# Substitutions in a minibinder against a Treponema nitroreductase domain-containing protein

The target was a nitroreductase domain-containing protein from Treponema.

Target sequence: MNFNDFLSLMKKRQSCRSFDYSKPVSKEDLVSILEAGRLSPSACNSQPYEVFVAQGEKAKIIADAKMGSFNKFIDDCNTFLVIAEDNYSLPAKIGSLIKKVDFKAIDIGILTANLVNAASALNLETCILGVFDEKRIQKLIERKKRIRLVIALGYPKEGYPLREKTRKDFDDNMHFLA

Starting binder sequence: GVEGMDKKQLYSHLRALNARVLSLMEELAEAVARGASEEEIKEIKRQTNETADQIDATMKVMYMRGYESFSPFEI

Here is the predicted structure of the unmutated complex.
């Protein structure tokens, strides 16, 4: 893979808001996406998360686990990845030294980026959800763990356009130190 | 309607809606913390949901025209 292929992948990944429920996501593709995500680095190689795949009736439960009217488009999505934060705590001595750093959030952010890019490499689209009914999802996965993100995953409806990314000017937030 | 808006108008409209829904979510959190009545909480939730529906409608027009857009509910 040359750099231009990698850059094309970065441009291809977008937030999908129009899914085709009728196009199933294969287990082979899901395993490939999860294996790519499993290669993510994490603090102390702790991998402080569990990832749950929901399809069929479980996906319908996730789609119904909305906070109010938020993200109604997920009703047409047939596959979700649920990212639960592991209950692991750093030892008290180490925790007092580095407690200001939310490594679990950082680790989950890295994992999520790799999952959604892997999905894009397989011509799937995603949307990363930050608002949902956490308690209903905890009940579904049978865990009391914090639910950090839910990823809607599937094929877009025909005619769903690829959108150009809108970003700040490079020099606004990218700096070379002399 | 949002279908009649141009690109600049759509982005301005969406920014205003996103600001409103964040303000309503903050208002809701404050009302819950101070033990506000069920009627007050229900009304804030109603306005929040109405604004969320307007965000969804605006974003739908935008993505069909190829414009990138966003809401506070996703990354």
């Amino acid at each position: 893979m040359n750099f231009n292929d990698f850059l094309s992948l970065m441009k291809k990944r977008q937030s999908c808001r129009s899914f085709d429920y009728s196009k199933p996501v294969s287990k082979e593709d899901l395993v490939s996406i999860l294996e790519a995500g499993r290669l993510s680095p994490s603090a102390c190689n702790s991998q402080p998360y569990e990832v749950f795949v929901a399809q069929g009736e479980k996906a319908k439960i996730i789609a119904d686990a909305k906070m109010g009217s938020f993200n109604k488009f997920i009703d047409d999505c047939n596959t979700f990845l649920v990212i639960a934060e592991d209950n692991y705590s750093l030892p008290a001595k180490i925790g007092s030294l580095i407690k200001k750093v939310d490594f679990k959030a950082i680790d989950i952010g890295i994992l999520t980026a790799n999952l959604v890019n892997a999905a894009s490499a397989l011509n799937l689209e995603t949307c990363i959800l930050g608002v949902f009914d956490e308690k209903r999802i905890q009940k579904l996965i049978e865990r009391k763990k914090r639910i950090r993100l839910v990823i809607a995953l599937g094929y877009p409806k025909e005619g769903y356009p690829l959108r150009e990314k809108t970003r700040k000017d490079f020099d606004d937030n990218m700096h070379f130190l002399a | 309607g949002v279908e009649g808006m141009d690109k600049k108008q759509l982005y301005s409209h969406l920014r205003a809606l996103n600001a409103r829904v964040l303000s309503l979510m903050e208002e809701l959190a404050e009302a819950v913390a101070r033990g506000a009545s069920e009627e007050e909480i229900k009304e804030i939730k109603r306005q929040t949901n109405e604004t969320a529906d307007q965000i969804d409608a605006t974003m739908k027009v935008m993505y069909m025209r190829g414009y990138e857009s966003f809401s506070p509910f996703e990354i």

All structures and effects described here were computational predictions, and none was confirmed by experiment.

## 1. Positions 52 and 68

Changing the binder from A to S at position 52 and E to Y at position 68 ranked it far lower than the starting design. A52, in its second helix, had rested against target F70, while loop residue E68 had formed a salt bridge with target R167. The mutant could not be placed reliably; losing the charge pair was one possible cause.

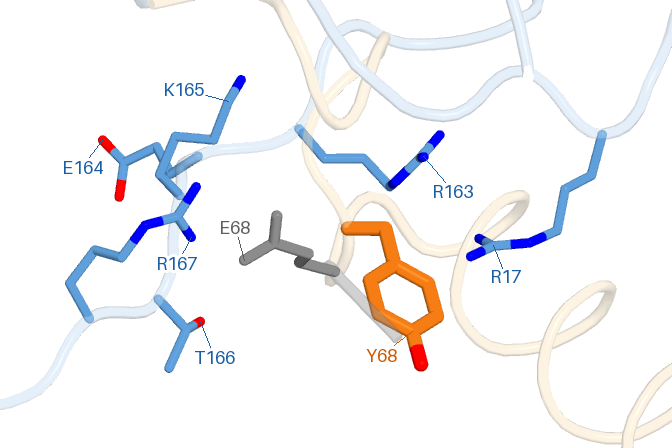
E to Y at position 68 near target K165, T166 and R167, overlaid on the earlier pose, with the old side chain gray, the new orange and the target blue. Each close-up shows one of several predicted models, with close polar atoms joined by dashes; the text counts only contacts that most of the models share.

## 2. Positions 11, 68 and 73

Y to Q at position 11, E to R at position 68 and F to I at position 73 scored far below the start, with no dependable pose. Binder Y11 had only grazed the target. Likelier liabilities were a positive charge facing target R167 and a branched side chain beside target F70 and V131.

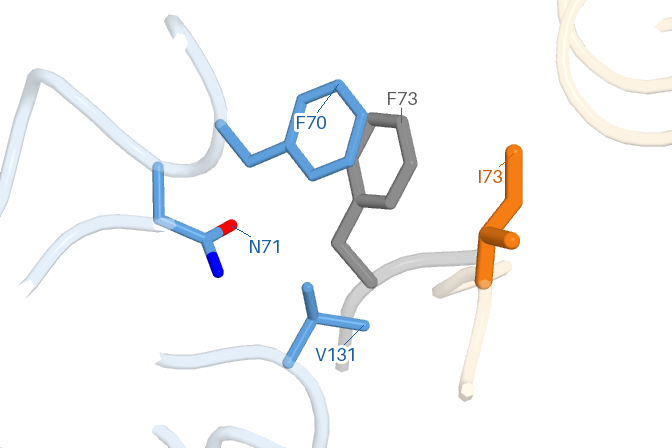
F to I at position 73, overlaid on the earlier pose, near target F70, N71 and V131.

## 3. Positions 68, 70 and 74

E to I at position 68, F to W at position 70 and E to H at position 74 were expected to hurt greatly. The mutant's placement was uncertain. Binder F70 had made little contact, but the two glutamates had paired with target R167 and R17, suggesting that their charges mattered.

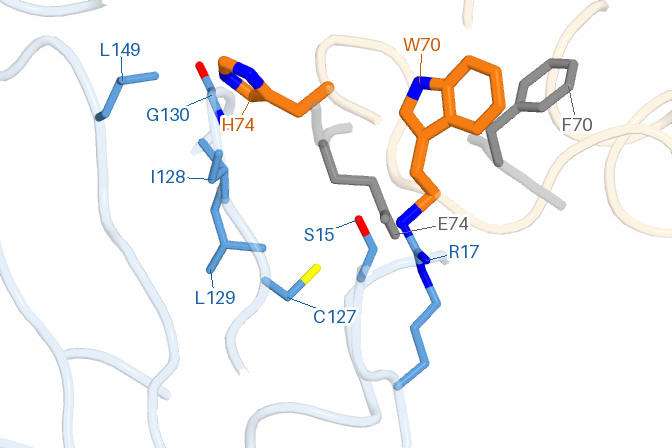
E to H at position 74 and F to W at position 70, near target R17 and C127.

## 4. Positions 48 and 63

With T to I at position 48 and Y to D at position 63, the mutant ranked far higher and became the working design. Both positions lay in the second helix. I48 kept the threonine's contact with target F70, offering a more hydrophobic surface. Y63 had leaned on target R17, Y160 and R163; D63 formed salt bridges with both arginines and a hydrogen bond to Y160. Binder M64 also reached target P161, and binder S69 gained a hydrogen bond to target R17. Charge complementarity plausibly helped, although neither substitution was tested alone.

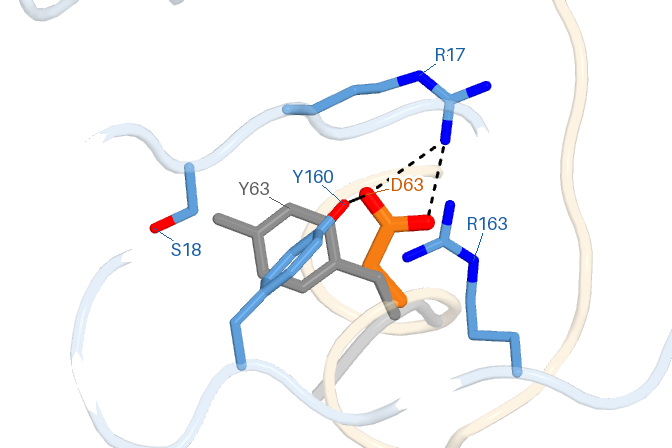
Y to D at position 63, near target R17, Y160 and R163.

## 5. Positions 52, 67 and 73

A to S at position 52, Y to Q at position 67 and F to L at position 73 scored below the working design. Binder S52 still met target F70, and position 67 remained peripheral. L73 kept the hydrophobic contacts but lost a backbone hydrogen bond to target N71, while binder S69 lost one to target R17. Polar serine may also have suited its aromatic neighbour poorly.

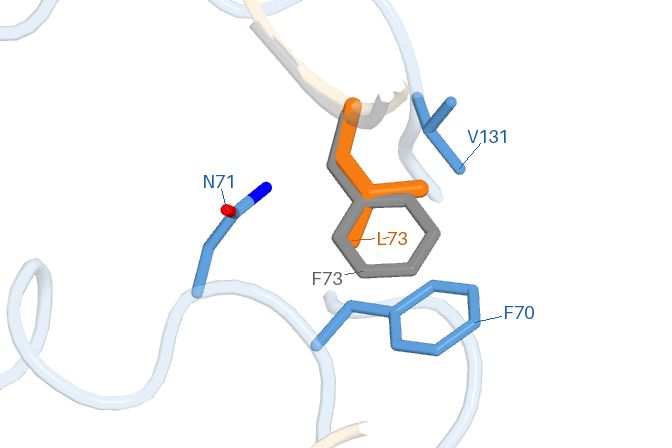
F to L at position 73, near target F70, N71 and V131.

## 6. Positions 25, 73 and 74

Combining M to L at position 25, F to M at position 73 and E to Q at position 74 left the ranking about level, and the mutant was not kept. Binder L25 brushed target F70, and M73 preserved the contacts with target F70 and V131. Q74 exchanged a salt bridge for hydrogen bonds to target R17 and N71, perhaps an even trade.

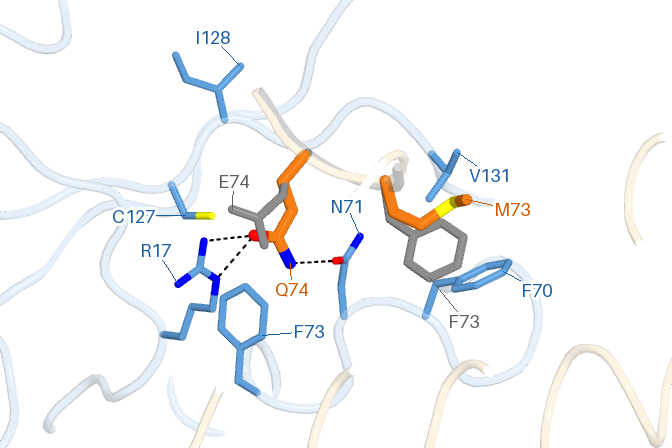
E to Q at position 74 and F to M at position 73, near target R17, F70, N71 and V131.

## 7. Positions 11, 68 and 74

The mutant carrying Y to N at position 11 and E to L at positions 68 and 74 ranked far lower. Binder N11 made no lasting contact, L68 lay against target T166, and L74 met target C127 and L129. These contacts apparently could not replace the salt bridges to target R167 and R17.

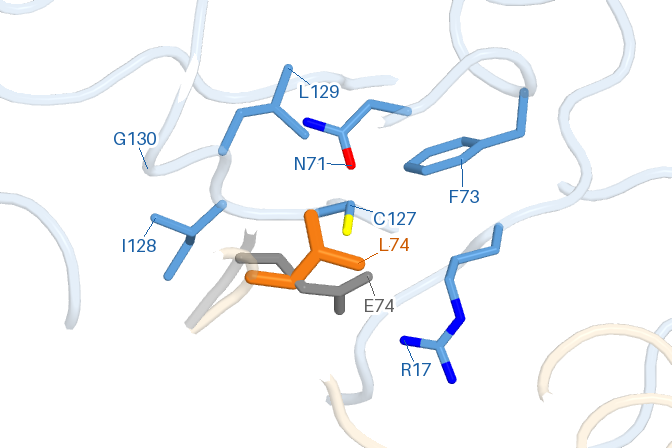
E to L at position 74, near target R17, C127 and L129.

## 8. Positions 73 and 74

F to M at position 73 with E to Q at position 74 scored about even with the working design, which was retained. Methionine again sat against target F70 and V131, and glutamine hydrogen-bonded to target R17 and N71. Comparison with mutant 6 suggested that binder L25 made little difference in this setting.

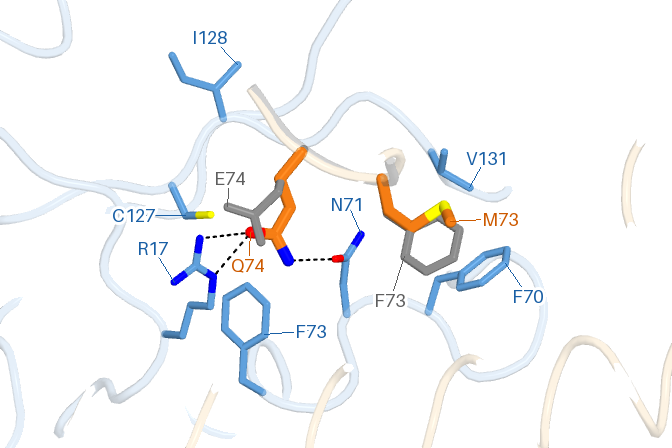
E to Q at position 74 and F to M at position 73, near target R17, N71, C127 and V131.

## 9. Positions 25, 71 and 73

M to L at position 25, S to T at position 71 and F to M at position 73 scored above the working design and were carried forward. Binder M73 held the contacts with target F70, G130 and V131, though not N71, and E74 kept its charge. L25 only skimmed target F70, and T71 had no stable partner. Binder V21 and A52 gained contacts with target F70 and S69, respectively, but had also done so in mutants 6 and 8, so the contacts did not clearly explain the gain.

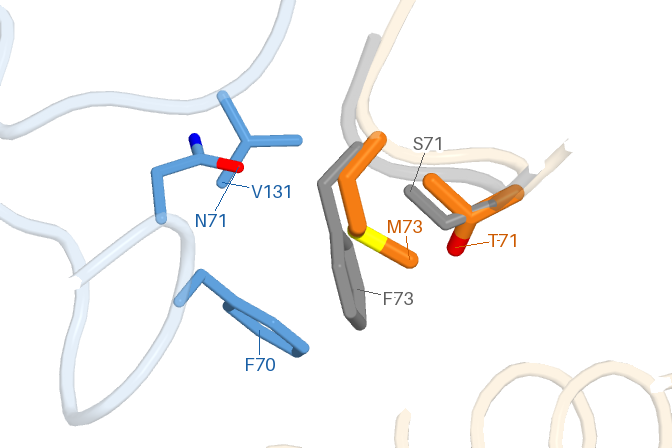
F to M at position 73 and S to T at position 71, with target F70, N71 and V131.

## 10. Positions 63 and 73

D to R at position 63 and M to F at position 73 ranked far lower than the new working design, without a reliable pose. Phenylalanine had been tolerated earlier, so the likelier cause was an arginine placed beside the positively charged target R17 and R163.

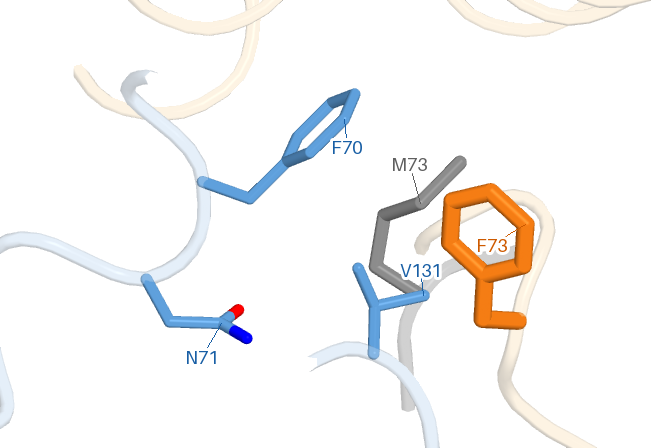
M to F at position 73, overlaid on the earlier pose, near target F70 and V131.

## 11. Positions 66 and 73

Together, G to D at position 66 and M to N at position 73 were expected to hurt severely. No trustworthy pose emerged. Polar asparagine probably matched target F70 and V131 poorly, and replacing glycine, which had lightly touched target R163 and E164, may have constrained the binder loop.

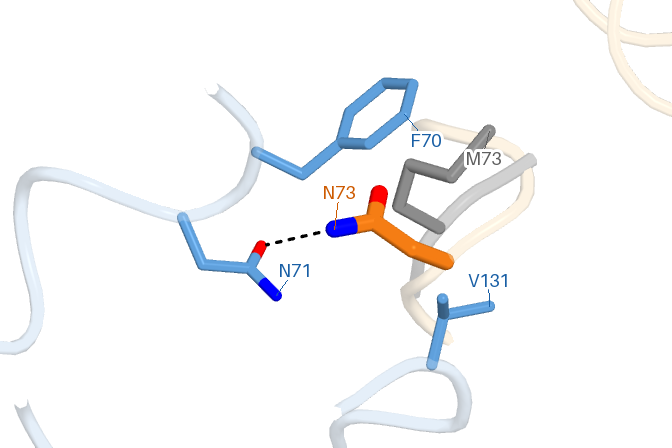
M to N at position 73, near target F70, N71 and V131.

## 12. Positions 63, 73 and 74

A mutant with D to Y at position 63, M to F at position 73 and E to Q at position 74 scored far below the working design. Binder Y63 still touched target R17, Y160 and R163, but without the salt bridges or hydrogen bond. F73 and Q74 made the contacts seen when each had been tolerated, which pointed toward the loss of aspartate.

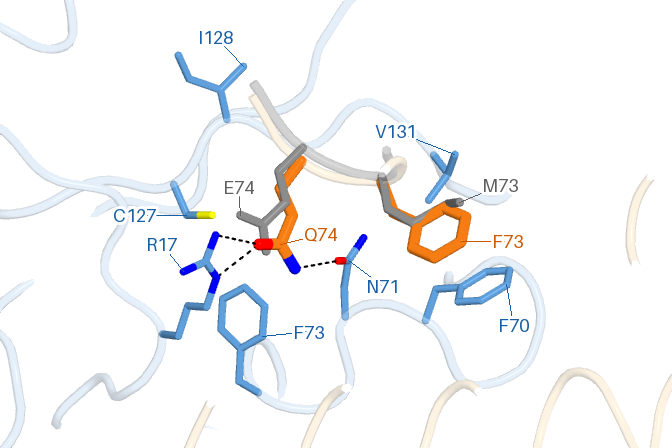
E to Q at position 74 and M to F at position 73, near target R17, F70, N71 and V131.

## 13. Positions 63, 68 and 69

D to H at position 63, E to D at position 68 and S to T at position 69 ranked far lower. Binder D68 kept the salt bridge to target R167. H63 hydrogen-bonded to target Y160 but bridged neither arginine, and T69 lost the backbone bond to target R17. A new salt bridge from binder D56 to that arginine apparently did not compensate.

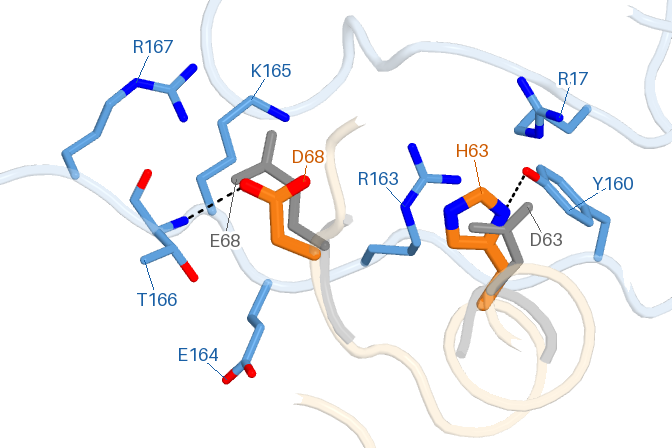
E to D at position 68 and D to H at position 63, near target R17, Y160, R163 and R167.

## 14. Positions 63 and 69

Pairing D to Q at position 63 with S to Q at position 69 put the mutant far below the working design. Its position on the target was unresolved. Both original residues had engaged target R17, and neutral glutamine presumably could not replace the aspartate's charge.

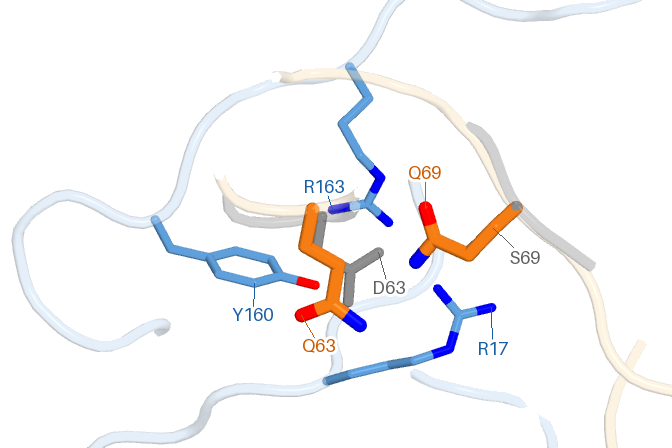
D to Q at position 63 and S to Q at position 69, near target R17, Y160 and R163.

## 15. Positions 63, 66 and 75

D to E at position 63, G to Q at position 66 and I to R at position 75 were expected to hurt greatly. Binder E63 bridged target R17 but no longer R163, hinting that length mattered alongside charge. Q66 reached target P161, while R75 kept the backbone bond to target I128 but lost contact with L149. Any of the three could have contributed.

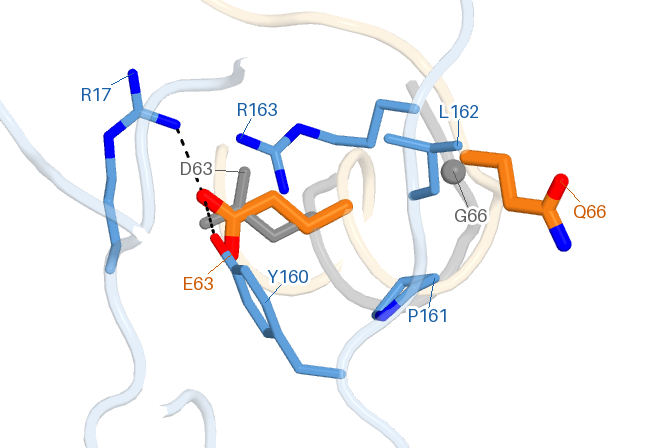
D to E at position 63 and G to Q at position 66, near target R17, Y160, P161 and R163.

## 16. Positions 70 and 74

With F to Y at position 70 and E to V at position 74, the mutant ranked lower. Binder Y70 lost a marginal contact with target T166. V74 still touched target C127 but could not pair with R17, probably the more important loss.

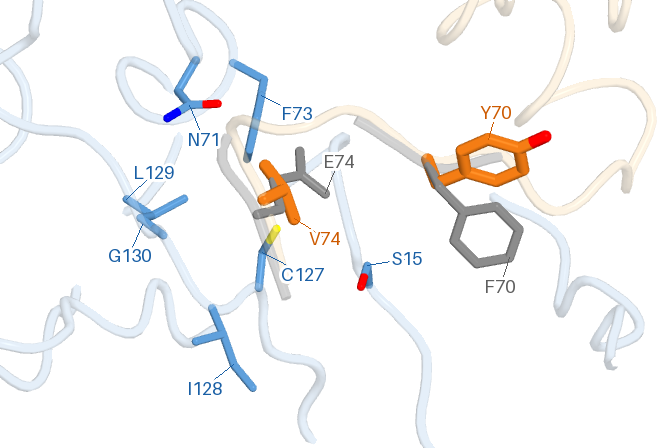
E to V at position 74 and F to Y at position 70, with target N71, C127 and L129.

## 17. Positions 70 and 74

F to L at position 70 and E to T at position 74 scored far below the working design. Binder L70 had no persistent contact, and T74 met target C127 without engaging R17, perhaps being too short to bond as glutamine had. The contacts did not explain why this mutant fell further than the previous one.

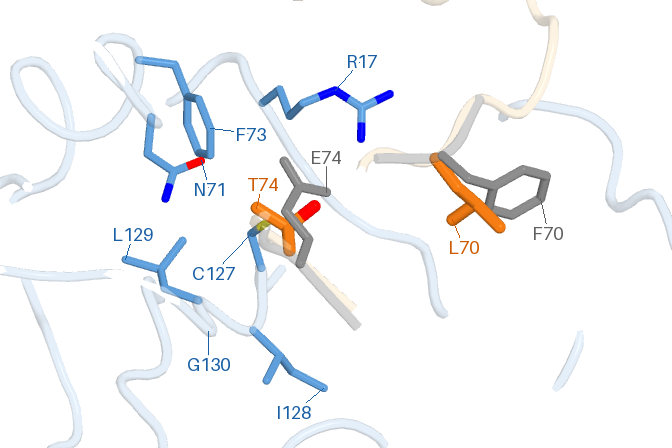
E to T at position 74 and F to L at position 70, with target R17, N71 and C127.

## What the predictions favored

Mutant 9 was the best design, ranking far higher than the start with a confidently predicted interface. It carried the substituted residues L25, I48, D63, T71 and M73.

Final binder sequence: GVEGMDKKQLYSHLRALNARVLSLLEELAEAVARGASEEEIKEIKRQINETADQIDATMKVMDMRGYESFTPMEI

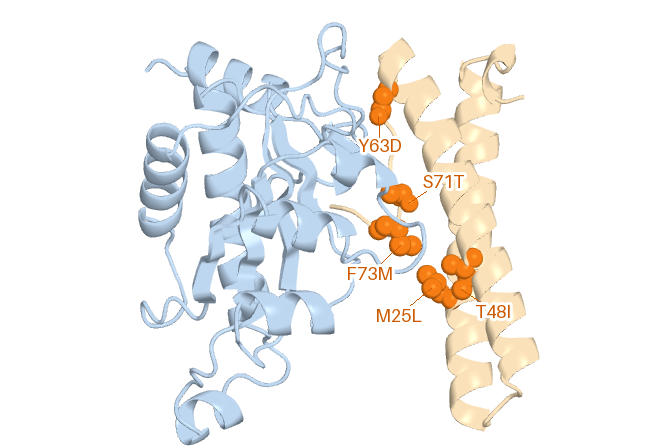
The final complex, with the target pale blue, the binder pale orange and side chains differing from the start as orange spheres.

The predictions favored acidic binder residues facing the target's arginines: a short aspartate at position 63 for R17 and R163, glutamate at 68 for R167, and glutamate at 74 for R17, where glutamine also appeared tolerable. They also favored hydrophobic cover for target F70 from binder V21, I48, A52 and methionine or phenylalanine at 73. Binder S69, M73 and I75 secured the C-terminal loop through backbone hydrogen bonds, with I75 also contacting target L149.

Because substitutions always came in groups, these preferences remained inferences. The predictions disfavored mutants that replaced binder D63, removed the charge at 68, put hydrophobic or short neutral residues at 74, or introduced asparagine at 73 or arginine at 75.